Q: The target is a Spy/CpxP family protein refolding chaperone from Rivihabitans pingtungensis.

Target sequence: MGHHAMMDPAKVDARLDKLKTDLKLTSAQQGAWQRYAGFVREQAKQHREQFDKMREQTPPAHAPERLERMSEHMQLRMKSLEAMKEETRRFYDGLSESQKATFDQAMPQPRQGKRG

Starting minibinder: SDDDDVLVAKREFEINGNTFTVTALRKGPGRYVVTLTNNDTGESVSVNVTIDEELSEEQVRAILIFKMFEIAAFAAEYNDFLRFFIFPGRRRR

Predicted starting complex, target first:
């Protein structure tokens, strides 16, 4: 059983609510938002499920099997990232220029953003 | 008792502005606990690890460090997911 405090679904919902508010979406954009937000929630749920599965697995005793486990993990991460790229692009392309700027500001740099 | 626990390994790292600590403690013969703690919120997660008592200390340490890495990597990925694909706002302390 996972420790839900670190991966609390309410944190995902709160961040999505904030983004929706900041984007000031039109009526025509609501369907695209619902698709995007639903996808994000599903990915977060899959992440939590994968974490719980990993916690219950006995660590491999030998190095080759540990490398194999790491490779499997990296493959899952790559698959998730590719799906996220597709859904993000689809949502993003329907945004106005000002909405894109808002979305771009919300997306941090890969390492860390410098606070102003 | 917690008095008899032996620290086997400890690492600290930063994810998205939060400091985390991961430890591996020996609870008894072949019994270990790996704990990840968010030092800024006090939230933690632990997992029990049973390791064959016939393995050498070096092999046990390698297994525990791997488990520490697994837990930390999943937590980092979840935090990166929240930052990369959801509005994070300004960085928080």
């Amino acid at each position: 059983m996972g420790h839900h405090a670190m991966m609390d679904p309410a944190k995902v919902d709160a961040r999505l609510d904030k983004l929706k508010t900041d984007l000031k979406l039109t009526s025509a954009q609501q369907g695209a938002w619902q698709r995007y937000a639903g996808f994000v929630r599903e990915q977060a749920k899959q992440h939590r499920e994968q974490f719980d599965k990993m916690r219950e697995q006995t660590p491999p005793a030998h190095a080759p099997e540990r490398l194999e486990r790491m490779s499997e993990h990296m493959q899952l991460r790559m698959k998730s990232l590719e799906a996220m790229k597709e859904e993000t692009r689809r949502f993003y392309d329907g945004l106005s220029e000002s909405q894109k700027a808002t979305f771009d500001q919300a997306m941090p740099q890969p390492r860390q953003g410098k606070r102003g | 008792s917690d008095d008899d626990d032996v620290l086997v390994a400890k690492r600290e790292f930063e994810i998205n502005g939060n400091t985390f600590t991961v430890t591996a403690l020996r609870k008894g013969p072949g019994r270990y606990v790996v704990t990840l703690t968010n030092n800024d919120t006090g939230e933690s997660v632990s997992v029990n690890v049973t390791i064959d008592e016939e393995l050498s200390e070096e092999q046990v340490r390698a297994i525990l460090i791997f488990k520490m890495f697994e837990i930390a990597a999943f937590a980092a990925e979840y935090n990166d997911f929240l930052r990369f694909f959801i509005f994070p706002g300004r960085r928080r302390r």

A: All structures and rankings here are computed predictions of the interface, with no experiment behind them.

Q: What happens with Phe81→His, in the binder's helix?

A: The mutant ranks worse. Phe81 rests against the target's Val40, Gln43, Ala44 and Met84, a mostly nonpolar patch that probably suits a smaller, more polar ring less well. The mutant cannot be placed reliably, so its contacts are unknown.

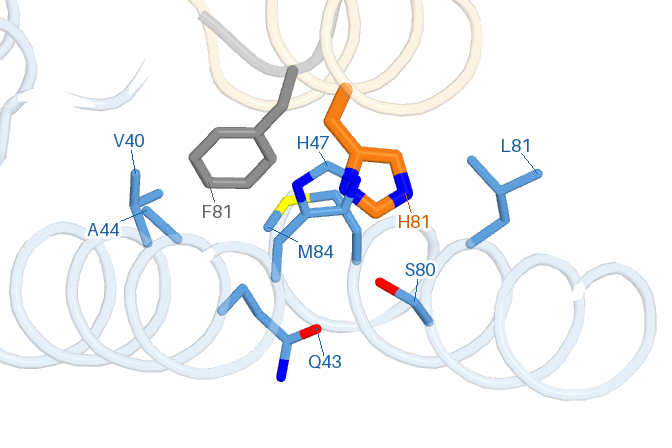
Phe81→His near target Val40, Ala44 and Met84, with the old side chain gray, the new one orange and target residues blue. Each close-up shows one of several predicted models, with close polar atoms joined by dashes; some don't hold up in repeat predictions, and the text doesn't count them.

Q: And Glu43→Tyr in the fourth strand, with Phe66→Leu in the helix?

A: That ranks far lower. Glu43 forms a salt bridge to target Lys11, while Phe66 lies among target Pro60, Arg66, Arg69 and Met70. Losing either the charge or the ring could matter, but the swaps come together and yield no trustworthy pose.

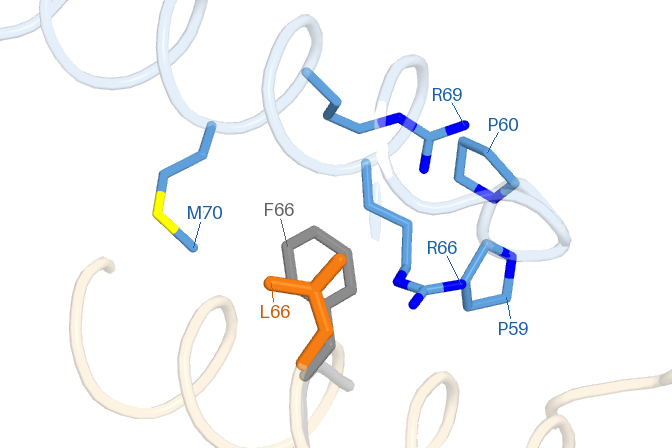
Phe66→Leu beside target Pro60, Arg66, Arg69 and Met70.

Q: What about Phe66→Tyr with Ile86→Val, at the helix's end?

A: The ranking is about level. Tyrosine keeps target Pro60, Arg66 and Met70 and trades Arg69 for Pro59, suggesting another aromatic ring fits, though binder Glu70 loses its salt bridge to Arg69. Val86 keeps target Arg15 but exchanges Val12, Leu16 and Val40 for Lys18 and Leu19. The starting design remains the baseline.

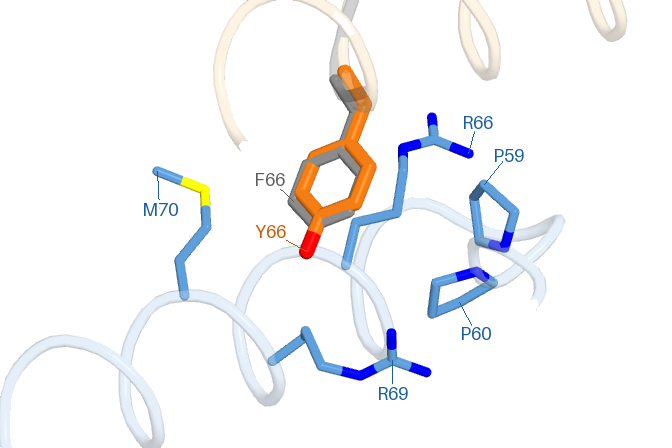
Phe66→Tyr among target Pro59, Pro60, Arg66 and Met70.

Q: How does Ile86→Ser fare with Arg91→Tyr, in the tail?

A: It ranks about the same. Serine replaces nonpolar packing with a hydrogen bond to target Arg15, while binder Phe85 picks up target Arg15, Leu16 and Leu19, perhaps compensating. Tyr91 removes a like-charge pairing with target Arg115 but only grazes target Lys18.

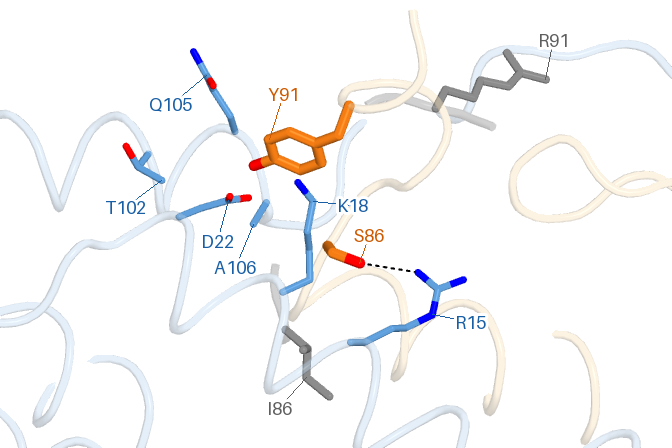
Ile86→Ser and Arg91→Tyr near target Arg15 and Lys18, with the old binder overlaid on the new pose.

Q: And Phe84→Asn, in the helix?

A: The rank hardly moves. Phenylalanine leans on target Met107, whereas asparagine just brushes Met107 and Pro108, so this ring seems dispensable.

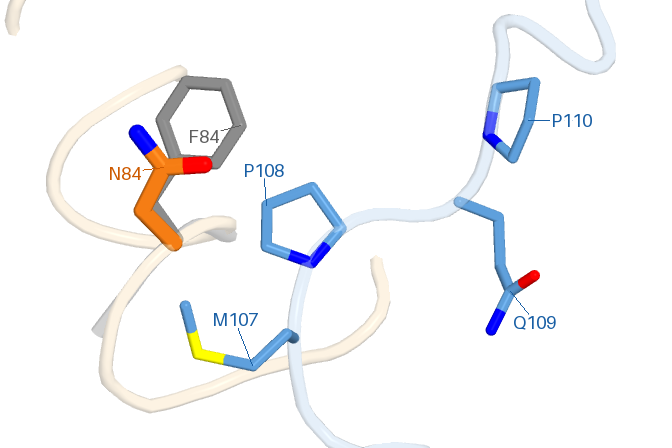
Phe84→Asn beside target Met107 and Pro108.

Q: What does Glu77→Gln do, further up the helix?

A: It ranks level with the baseline. Neutral glutamine loses the salt bridge to target Arg77 but still lies against that residue and His47. The charge appears unnecessary, though a new hydrogen bond from binder Glu70 to target His73 may offset its loss.

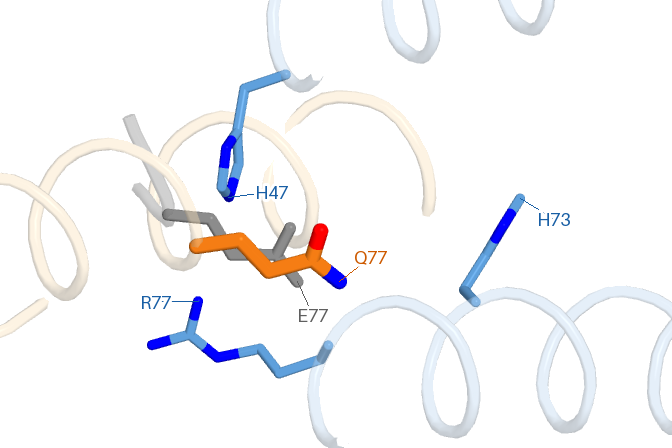
Glu77→Gln with target His47, His73 and Arg77.

Q: And Ala73→Phe, one turn away?

A: This mutant ranks better and becomes the baseline. Alanine makes no consistent contact, while phenylalanine reaches target Met70, His73 and Met74. The ring probably covers unused surface, where flexible methionines can mold around it. Binder Glu70 also gains a hydrogen bond to target His73.

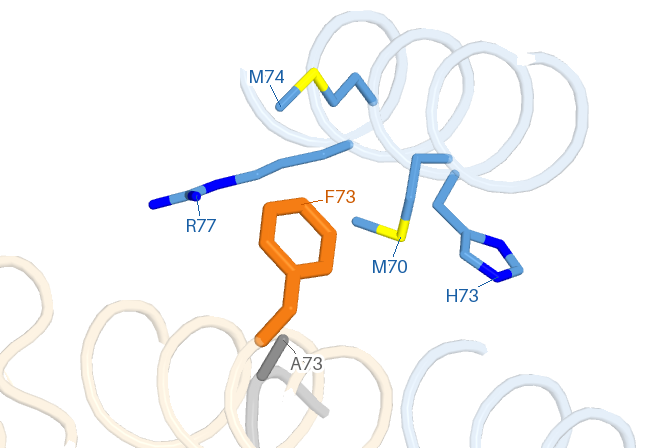
Ala73→Phe facing target Met70, His73 and Met74.

Q: What comes of Lys67→Arg, also in the helix?

A: It ranks higher and is carried forward with Phe73. Lysine hydrogen-bonds to the backbone of target Met54 and Gln57 and touches Pro59. Arginine keeps the Gln57 bond and Pro59 contact and now lies against Met54. Its broad, flat tip may pack better, despite sitting near the like charge of target Arg69.

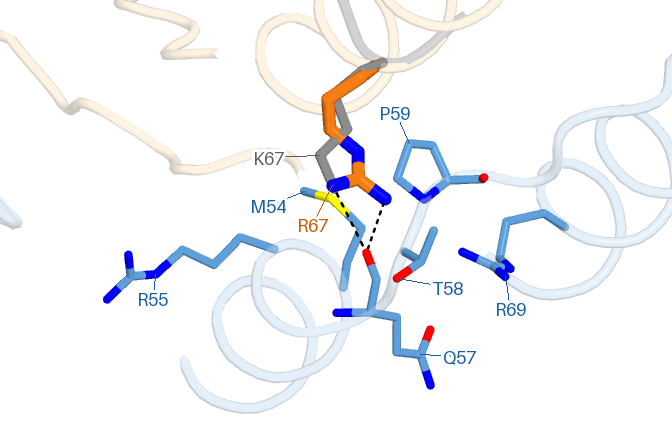
Lys67→Arg near target Met54, Gln57, Pro59 and Arg69.

Q: How about Phe85→Val, late in the helix?

A: The ranking is essentially unchanged. Valine retains the contact with target Met84, though a backbone hydrogen bond to target Tyr36 goes. A smaller nonpolar side chain seems sufficient.

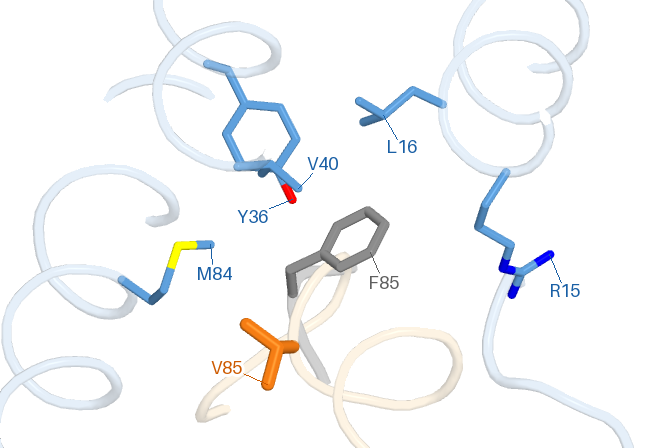
Phe85→Val with target Tyr36 and Met84.

Q: And Leu82→Phe, a turn earlier?

A: It ranks much like the baseline. Leucine touches target Lys11 and Val12, while phenylalanine instead meets Gln43, Ala44, His47 and Met84. Binder Phe81 loses most of its usual patch, so the new ring may simply take over its neighbor's job.

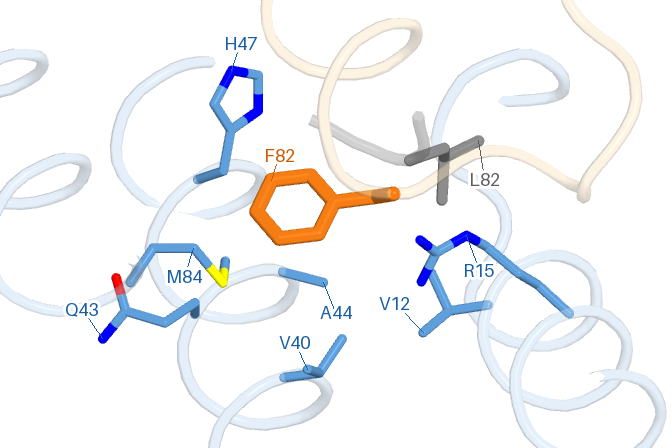
Leu82→Phe among target Val12, Gln43, Ala44, His47 and Met84.

Q: What about Ile86→Leu?

A: The rank holds steady. Leucine keeps target Arg15 and adds Leu16. Together with the valine and serine mutants, this suggests a tolerant position.

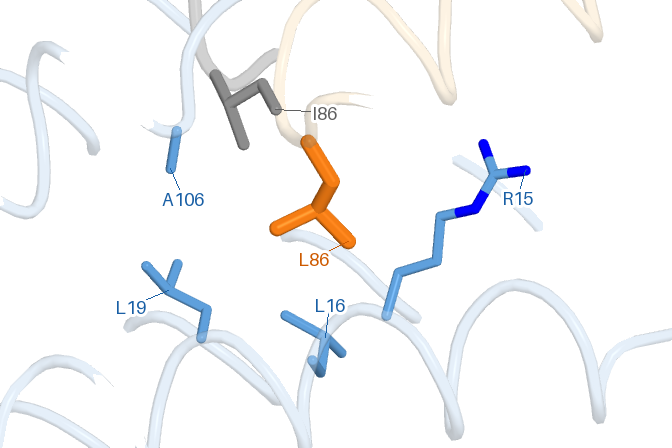
Ile86→Leu near target Arg15 and Leu16, with the old binder overlaid on the new pose.

Q: And Arg83→Met, in the same stretch of helix?

A: That ranks lower. Arginine rests on target Pro108, whereas methionine meets target Arg15, and binder Phe81 loses target Val40 and Ala44. Disturbing that nearby packing may be the cost, but Leu82→Phe loses those contacts without penalty, so the explanation is incomplete.

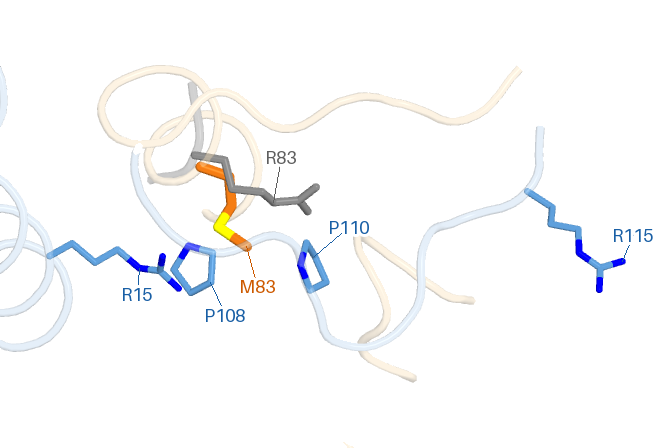
Arg83→Met with target Arg15 and Pro108.

Q: How do the helix swaps Ile71→Trp and Phe81→Ile do together?

A: They rank far worse. Trp71 touches target Phe51 as isoleucine does, adding bulk without new partners. Ile81 keeps target Ala44 and gains His47 but loses Val40, Gln43 and Met84, and the binder shifts. Crowding at 71 or poorer coverage at 81 could each be responsible.

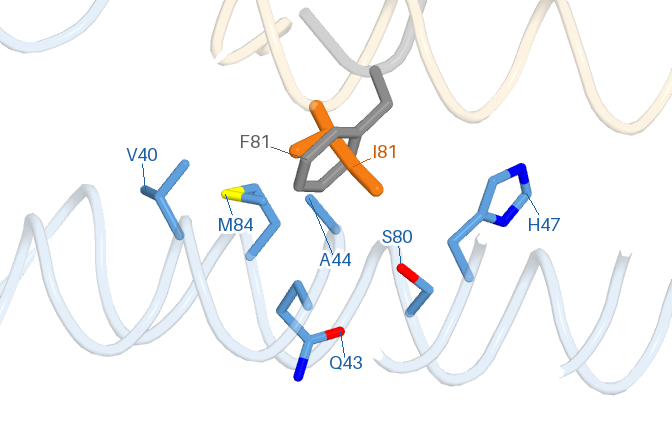
Phe81→Ile beside target Val40, Ala44, His47 and Met84.

Q: What about Val45→Ile in the fourth strand, with Ile63→Met in the helix?

A: The pair ranks better, and both join the baseline. Ile45 keeps target Phe51 and meets His4 and Met6 in place of His3. Met63 adds target Pro60 to its contacts with Pro59 and Ala61. Both plausibly extend nonpolar packing, but their contributions cannot be separated.

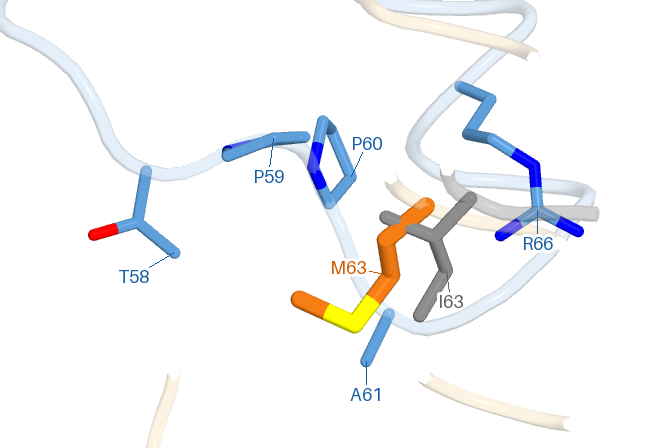
Ile63→Met along target Pro59, Pro60 and Ala61.

Q: And Gly17→Gln, in a loop, with Phe66→Glu?

A: This one ranks far lower. Gly17's backbone hydrogen bond to target Arg111 disappears, and glutamine finds no lasting partner. Glu66 forms a salt bridge to target Arg66 but gives up Pro60, Arg69 and Met70. The pose moves, and binder Val49 and Met63 both lose target Pro59. Either swap could contribute.

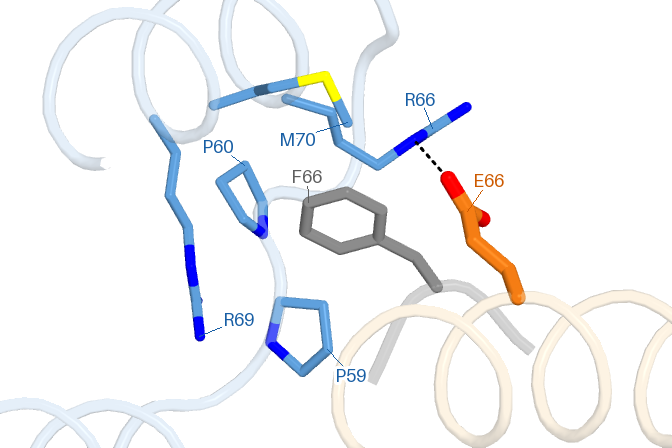
Phe66→Glu near target Pro60, Arg66, Arg69 and Met70.

Q: What does Phe66→Asp do alone?

A: It ranks far worse too. Of the ring's target partners, aspartate retains only Arg66. Despite the nearby arginines, this site appears to favor broad aromatic packing over an opposite charge, which also fits the tyrosine, leucine and glutamate mutants.

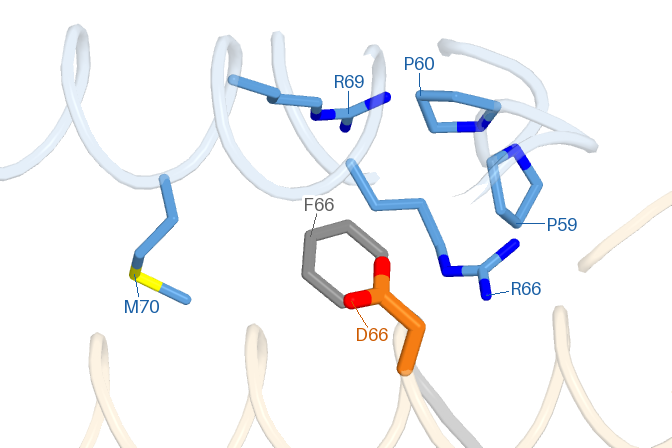
Phe66→Asp near target Pro60, Arg66, Arg69 and Met70.

Q: Which design is best overall?

A: The one carrying Val45→Ile, Ile63→Met, Lys67→Arg and Ala73→Phe. It ranks far higher than the start, and its interface is predicted with confidence.

Final sequence: SDDDDVLVAKREFEINGNTFTVTALRKGPGRYVVTLTNNDTGESISVNVTIDEELSEEQVRAMLIFRMFEIAFFAAEYNDFLRFFIFPGRRRR

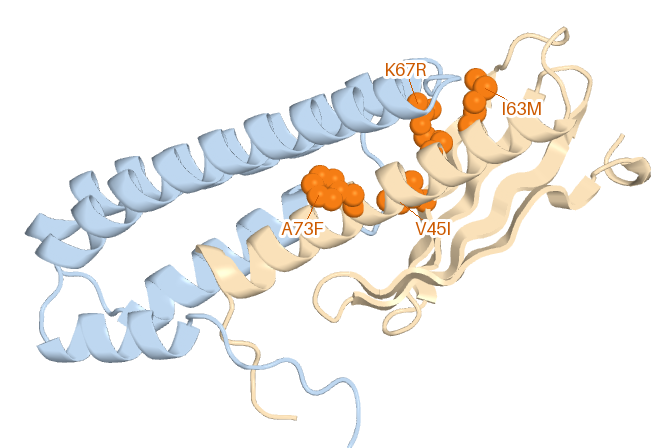
The final complex, with the target pale blue, the binder pale orange and the changed side chains as orange spheres.

Q: So what does this target want from a binder?

A: The predictions favor a helix lined with aromatic rings: Phe66 against target Pro60, Arg66 and Met70, Phe73 against Met70, His73 and Met74, and Phe81 against Val40, Ala44 and Met84. Binder Phe74 and Tyr78 also lie in this face, near target His47, though no swap tests them.

They also favor arginine at binder position 67, bonding to the target backbone around Gln57, and the nonpolar pair Ile45 and Met63, beside target Phe51 and the Pro59 loop respectively. Binder positions 77, 82, 84, 85, 86 and 91 tolerate the swaps tried.

They argue against an acid at 66, histidine at 81 and methionine at 83, and against the combinations Tyr43 with Leu66 and Trp71 with Ile81.